The target was a DUF2442 domain-containing protein from Pseudomonadota.

Target sequence: MYWDVKQVEVKDVHKLFVIFEDGKAGMFNLSPYLDFGVFKELQNNAYFKQVSIEHGAVTWPHGQDIAPETLYAETINQ

Starting antibody Fv (heavy chain H: and light chain L:, each numbered sequentially): VH: QVQLQQSGAELMKPGASVKISCKATGYTFITNRMEWVKQRPGHGLEWIGEIRRYSGVAHYNEKFKGKATFTADKSSNTAYMQLSSLTSEDSAVYYCARLILYRGRLIIYWGQGTSVTVSS VL: DIKMTQSPSSMYASLGERVTITCKASQDLDAYINWFQQKPGKSPKTLIYRNSDLADGVPSRFSGSGSGQDYSLTISSLEYEDMGIYYCLQHDDYLWTFGSGTKLEIK

Co-folded model of the target and the binder:
Amino acid sequence: MYWDVKQVEVKDVHKLFVIFEDGKAGMFNLSPYLDFGVFKELQNNAYFKQVSIEHGAVTWPHGQDIAPETLYAETINQ
Amino acid sequence: QVQLQQSGAELMKPGASVKISCKATGYTFITNRMEWVKQRPGHGLEWIGEIRRYSGVAHYNEKFKGKATFTADKSSNTAYMQLSSLTSEDSAVYYCARLILYRGRLIIYWGQGTSVTVSS
Amino acid sequence: DIKMTQSPSSMYASLGERVTITCKASQDLDAYINWFQQKPGKSPKTLIYRNSDLADGVPSRFSGSGSGQDYSLTISSLEYEDMGIYYCLQHDDYLWTFGSGTKLEIK
């Protein structure tokens, strides 16, 4: 899908730089996600930096993920 | 506009099985958690469990193991909960719920509910 | 499992009265608690998320507070439209636990 994530990089505290399969690229702010306990581990910077891509989605080792279409819609182009 | 549209009311016989659907409409949101909640009159809200899209792992409240089974169809944006071996204790309203991003906040968004009535 | 003890189970209150509903958790929630209102025949509606943050469109007479194991929802001045059932939810872990509910009626 055009919203699949191709590359992800940690750029700042709770901010990701992402590149999508269609070439869209920009910054995403994860701060709203920290309001829920399932995402509380992301407050730890060492854990946050373990971000990866699984099946086109941004993912962390303990099963947290962000829906690619949400990430695509909310990423601010640079 | 995002909505979680659940399937219609079900009138069931004891011992049967029922499958409840929950479809996202208006915009495709696929979050990592899809929640199911039971509500009986006088018993409040009970969490049945969740399924995580990324891993495909389902986690059930121990009370509902063997009763509820979760599945999902990504191509139709539809989640399912099957309830097996129905009894009168299964008569309830069942909600699906999802975490969605709305106006910069991560919130719990609820389906409209599905009434299941198990007649004697 | 985190147990949630909600009280009272039901109450009657007068218009304009200050109403307080409490939830006690079996362990520290670190403020990972939400509050919901449910009207007859409707789905639950979020009032308060993350202990004290008011949801969009919710009147300012609603507030949430607490820490550790002890949390409360307050309606500063009861309005007729506030009748319904109120629930707390802990979401500190992936296992959700609801309070048993408080039915609020106006006398």

All structures and outcomes here were computed predictions, and none was confirmed by experiment.

## Trial 1: L:94

In CDR-L3, L:tyrosine 94, which only grazed target Val38, was mutated to leucine. The variant ranked about the same, so the starting design remained the incumbent. Leucine grazed Val38 too, suggesting that the ring had contributed little. Elsewhere, the H:Tyr27 backbone gained a hydrogen bond to target Thr70.

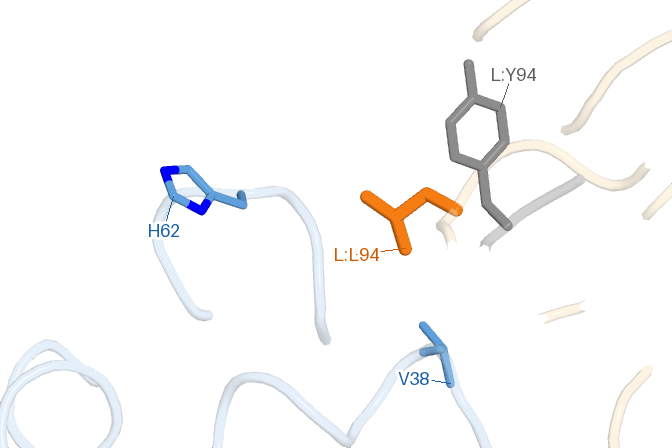
L:tyrosine 94 (gray) to leucine (orange), with target Val38 and His62 (blue). Throughout, dashed lines are the polar contacts of just the one model drawn; only those that persist from model to model count as bonds in the text.

## Trial 2: H:30 and H:105

This trial paired H:isoleucine 30 to glutamate with H:arginine 105 to serine. The isoleucine had brushed target Ala67, and the arginine had formed a salt bridge with target Asp35. The pair ranked far worse and was dropped. No reliable binding geometry emerged, though adding an acid and removing a base plausibly suited this acidic surface poorly.

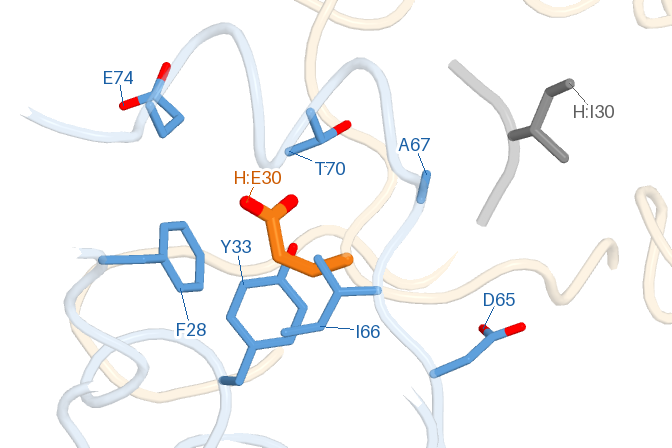
H:isoleucine 30 to glutamate, overlaid on the earlier pose, with target Asp65, Ala67 and Glu74.

## Trial 3: H:53 and H:99

The mutations were H:arginine 53 to histidine and H:leucine 99 to valine. The arginine had lightly touched target Ala67, while the leucine, in CDR-H3, lay against target Phe36. Expected to be a much weaker binder, the variant was discarded. It could not be placed with confidence; the shorter valine may have fallen short of Phe36, but the two effects were not separated.

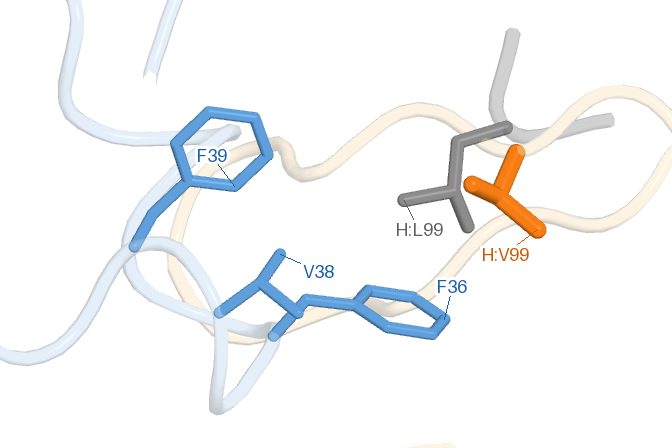
H:leucine 99 to valine, overlaid on the earlier pose, with target Phe36, Val38 and Phe39.

## Trial 4: H:54

In CDR-H2, H:tyrosine 54, in marginal contact with target His55, became arginine. The ranking hardly moved, and the incumbent stayed. Arginine formed a salt bridge with target Asp4, hydrogen-bonded to the His55 backbone and packed against His55 and Pro68. The bond from H:Tyr27 to target Thr70 also appeared. The cost of desolvating and ordering a flexible, charged side chain may have offset these contacts.

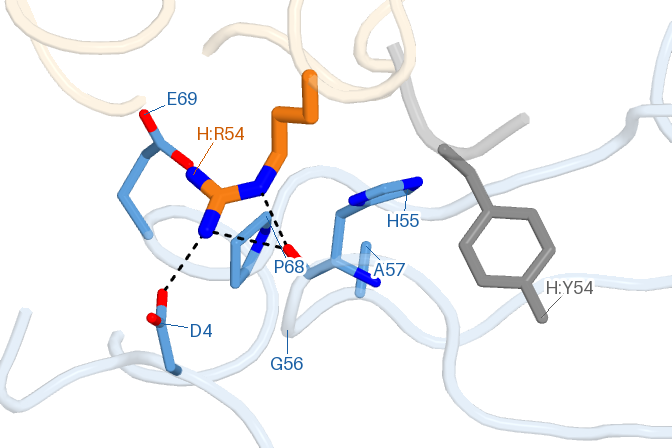
H:tyrosine 54 to arginine, with the old binder overlaid on the new pose beside target Asp4, His55 and Pro68.

## Trial 5: H:28 and H:104

H:threonine 28, resting on target Glu69, became serine, and H:glycine 104, just within reach of target Pro32, became lysine. The result ranked roughly level with the incumbent and was not kept. Serine made a backbone hydrogen bond to target Thr70, lysine found no lasting partner, and H:Leu101 lost its contact with target Glu74. Small gains and losses possibly cancelled.

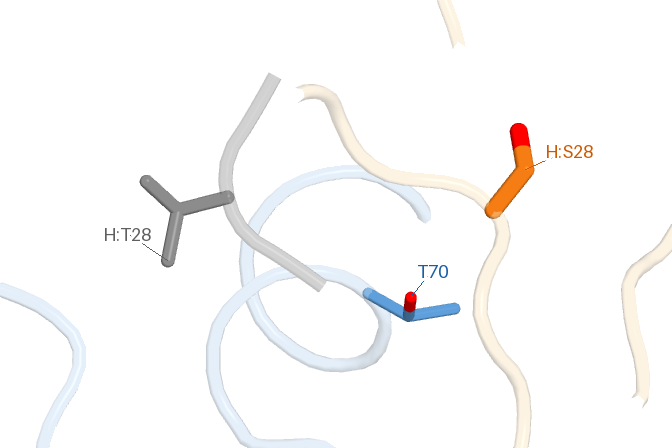
H:threonine 28 to serine, with the old binder overlaid on the new pose beside target Thr70.

## Trial 6: H:32

In CDR-H1, H:asparagine 32 was mutated to threonine. It had packed against target Asp65 and made a backbone hydrogen bond to it. This variant ranked better and became the incumbent.

Threonine kept both contacts, added another hydrogen bond to Asp65 and packed against target Ala67. Its hydroxyl and methyl groups probably suited a site with an acid beside a small nonpolar residue. Elsewhere, H:Tyr27 engaged target Glu69 and Thr70, and H:Tyr54 reached target Ala57, although H:Leu101 left target Glu74.

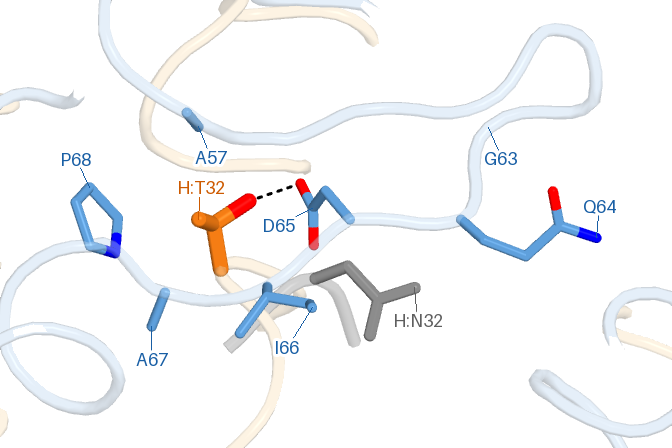
H:asparagine 32 to threonine, with target Asp65, Ile66 and Ala67.

## Trial 7: H:32 and H:99

H:threonine 32, bound to target Asp65 and Ala67, reverted to asparagine, while H:leucine 99, against target Phe36, became valine. The variant ranked far worse, and the incumbent stood. No dependable complex was predicted. Because this sequence differed from the starting design only by the valine, it pointed to a need for leucine's reach or shape at Phe36.

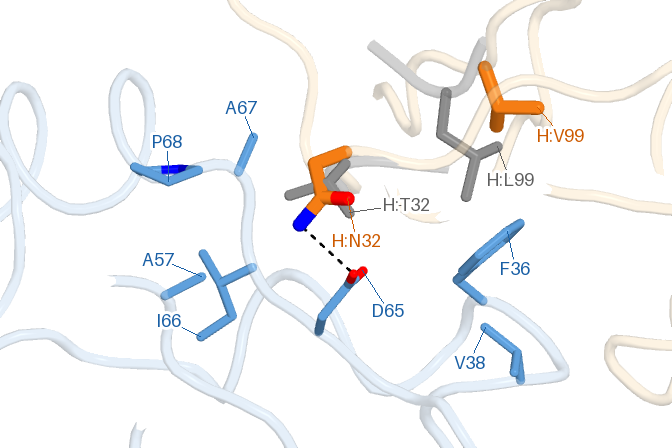
H:threonine 32 to asparagine and H:leucine 99 to valine, with target Phe36, Asp65 and Ala67.

## Trial 8: H:99 and H:105

Here H:leucine 99 to serine accompanied H:arginine 105 to tyrosine. The leucine had contacted target Phe36, whereas the arginine no longer had a stable partner. The variant was expected to be a much weaker binder and was set aside. Its placement was uncertain, but a small polar serine would probably cover a phenyl ring poorly. The tyrosine's share was unknown.

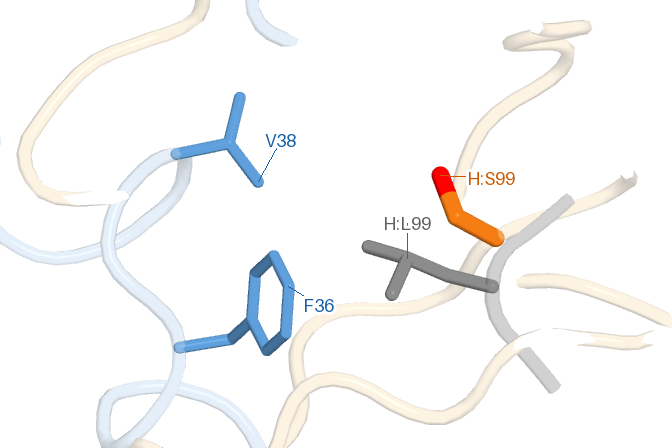
H:leucine 99 to serine, overlaid on the earlier pose, with target Phe36 and Val38.

## Trial 9: H:28 and H:54

This trial combined H:threonine 28 to lysine with H:tyrosine 54 to arginine. In the incumbent, the threonine skimmed target Thr70, and the tyrosine hydrogen-bonded to target Trp3 and lay against His55, Ala57 and Pro68. The pair ranked better, and both mutations were carried forward.

Lysine formed a salt bridge with target Glu74. Arginine contacted target Pro68 and took over the bonds to Asp4 and the His55 backbone from H:Lys74. That exchange, and arginine's neutral showing in trial 4, hinted that lysine mattered more, but it was never tested alone.

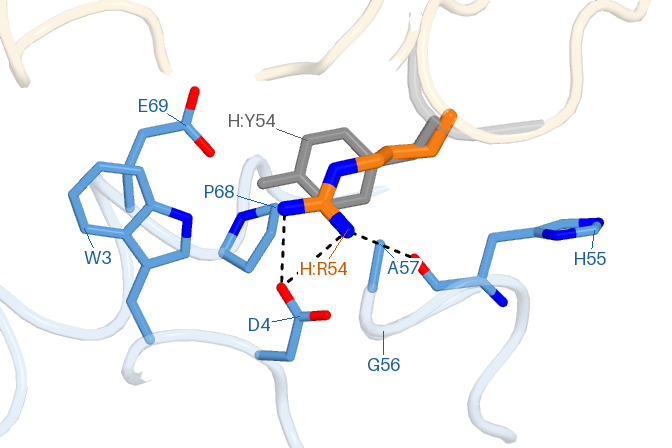
H:tyrosine 54 to arginine, with target Trp3, Asp4, His55 and Pro68.

## Trial 10: H:32 and H:99

H:threonine 32, on target Asp65 and Ala67, became isoleucine, and H:leucine 99, on target Phe36, became phenylalanine. The design ranked far worse and was dropped.

Both replacements still touched those partners, but isoleucine lacked the side-chain hydrogen bond to Asp65. H:Arg54, H:Asn77 and H:Ile108 also lost contacts with target Pro68, Glu69 and Phe36, respectively. The missing hydroxyl, crowding by the new ring, or both could have been responsible.

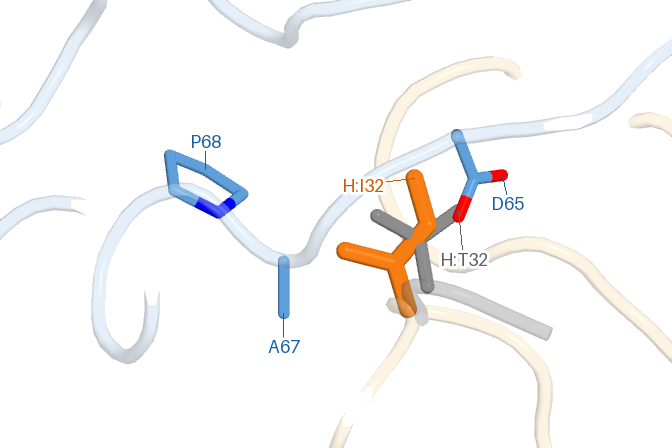
H:threonine 32 to isoleucine, with target Asp65, Ala67 and Pro68.

## Trial 11: H:30 and H:55

The mutations were H:isoleucine 30 to arginine and H:serine 55 to aspartate. By then the isoleucine packed against target Phe39 and shared a backbone hydrogen bond with Ala67, while the serine grazed target His55. A much weaker binder was predicted, so the incumbent stayed. No trustworthy pose resulted. Together with trial 2, this suggested that H:30 tolerated neither charge, although a second mutation clouded each case.

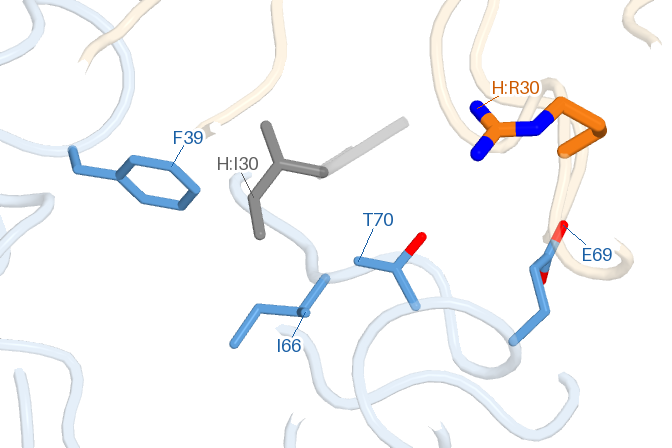
H:isoleucine 30 to arginine, overlaid on the earlier pose, with target Phe39, Ile66, Glu69 and Thr70.

## Trial 12: H:104 and L:92

H:glycine 104, then without a consistent contact, became asparagine. L:aspartate 92, which held target Lys40 by a salt bridge and a backbone hydrogen bond, became glycine. The variant was expected to be a stronger binder and replaced the incumbent.

Asparagine only brushed target Pro32, glycine retained just the backbone bond, and H:Asn77 lost its hydrogen bond to target Glu69. These contacts did not explain the gain.

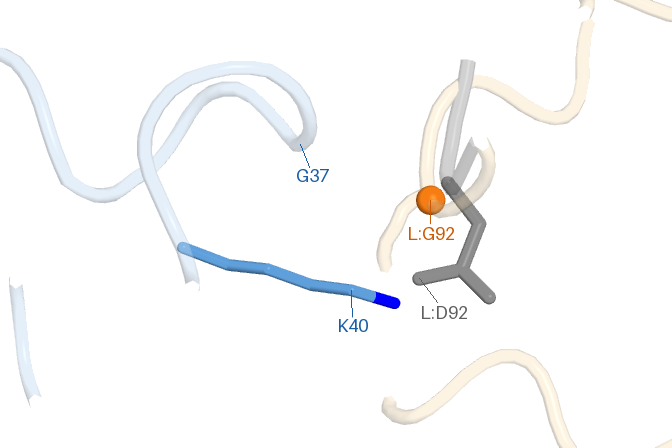
L:aspartate 92 to glycine, with target Gly37 and Lys40.

## Trial 13: H:32

H:threonine 32, still engaging target Asp65 and Ala67, was mutated to tryptophan. This ranked far worse, and threonine was retained. The antibody could not be positioned reliably, probably because the bulky indole neither fitted the site nor replaced the hydroxyl's bond.

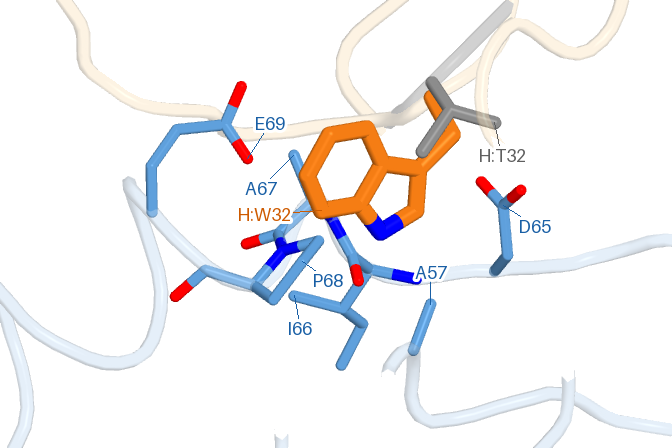
H:threonine 32 to tryptophan, overlaid on the earlier pose, with target Asp65, Ala67 and Pro68.

## Trial 14: H:27 and H:54

H:tyrosine 27 to phenylalanine came with H:arginine 54 to methionine. The tyrosine had rested on target Trp3 and Glu69, with a backbone bond to Thr70; the arginine had engaged target Asp4, His55 and Pro68. The combination ranked better and became the incumbent.

Phenylalanine preserved the tyrosine's contacts and added target Ala73. Methionine gave up the polar bonds and lay across target His55, Ala57 and Pro68, while H:Asn77 regained target Glu69. Nonpolar packing with a lower desolvation cost may have helped at either site.

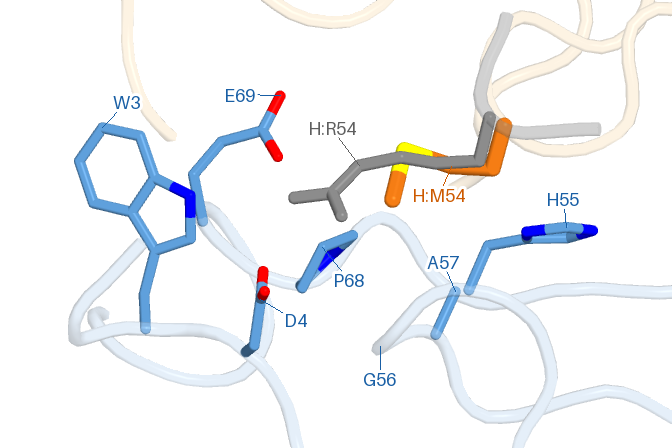
H:arginine 54 to methionine, with target Asp4, His55, Ala57 and Pro68.

## Trial 15: H:53 and H:99

H:arginine 53, by then in a salt bridge with target Glu69, became histidine, and H:leucine 99, on target Phe36, became tyrosine. The variant ranked far worse and was not adopted.

Histidine had no steady partner, and tyrosine met target Val38 instead of Phe36. Also lost were the H:Lys28 bridge to target Glu74, H:Ile108 packing against Phe36, and an L:His91 hydrogen bond to target Gly37. Both the lost charge and the larger ring may have unsettled the interface.

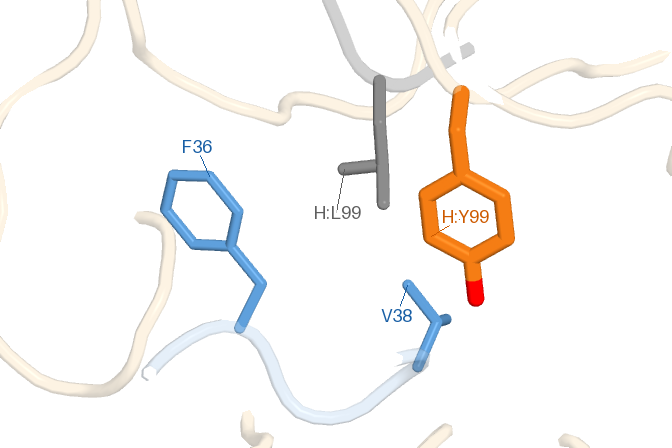
H:leucine 99 to tyrosine, with target Phe36 and Val38.

## The resulting design

The best design came from trial 14 and ranked far better than the start. It carried H:Phe27, H:Lys28, H:Thr32, H:Met54, H:Asn104 and L:Gly92.

Final sequence: VH: QVQLQQSGAELMKPGASVKISCKATGFKFITTRMEWVKQRPGHGLEWIGEIRRMSGVAHYNEKFKGKATFTADKSSNTAYMQLSSLTSEDSAVYYCARLILYRNRLIIYWGQGTSVTVSS VL: DIKMTQSPSSMYASLGERVTITCKASQDLDAYINWFQQKPGKSPKTLIYRNSDLADGVPSRFSGSGSGQDYSLTISSLEYEDMGIYYCLQHGDYLWTFGSGTKLEIK

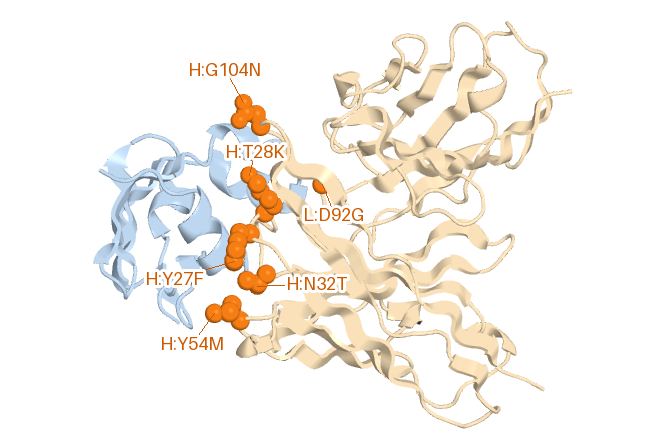
The final complex, with the target pale blue, the binder pale orange and the changed side chains as orange spheres.

The predictions favored a hydrophobic cluster around target Phe36, built from H:Leu99, H:Leu106, H:Ile108, L:Tyr32, L:His91 and L:Trp96. Along target Asp65 to Thr70, they favored a small hydroxyl-bearing threonine at H:32, nonpolar isoleucine at H:30 and the CDR-H1 backbone hydrogen bonds. Basic side chains at H:28 and H:53 matched target Glu74 and Glu69, L:Arg50 matched target Asp35, and nonpolar residues were preferred as a pair at H:27 and H:54.

The predictions argued against bulk at H:32 and, mostly from paired mutations, against charge at H:30 or a smaller or aromatic replacement for H:Leu99. Salt bridges to target Asp4 and Lys40 appeared dispensable.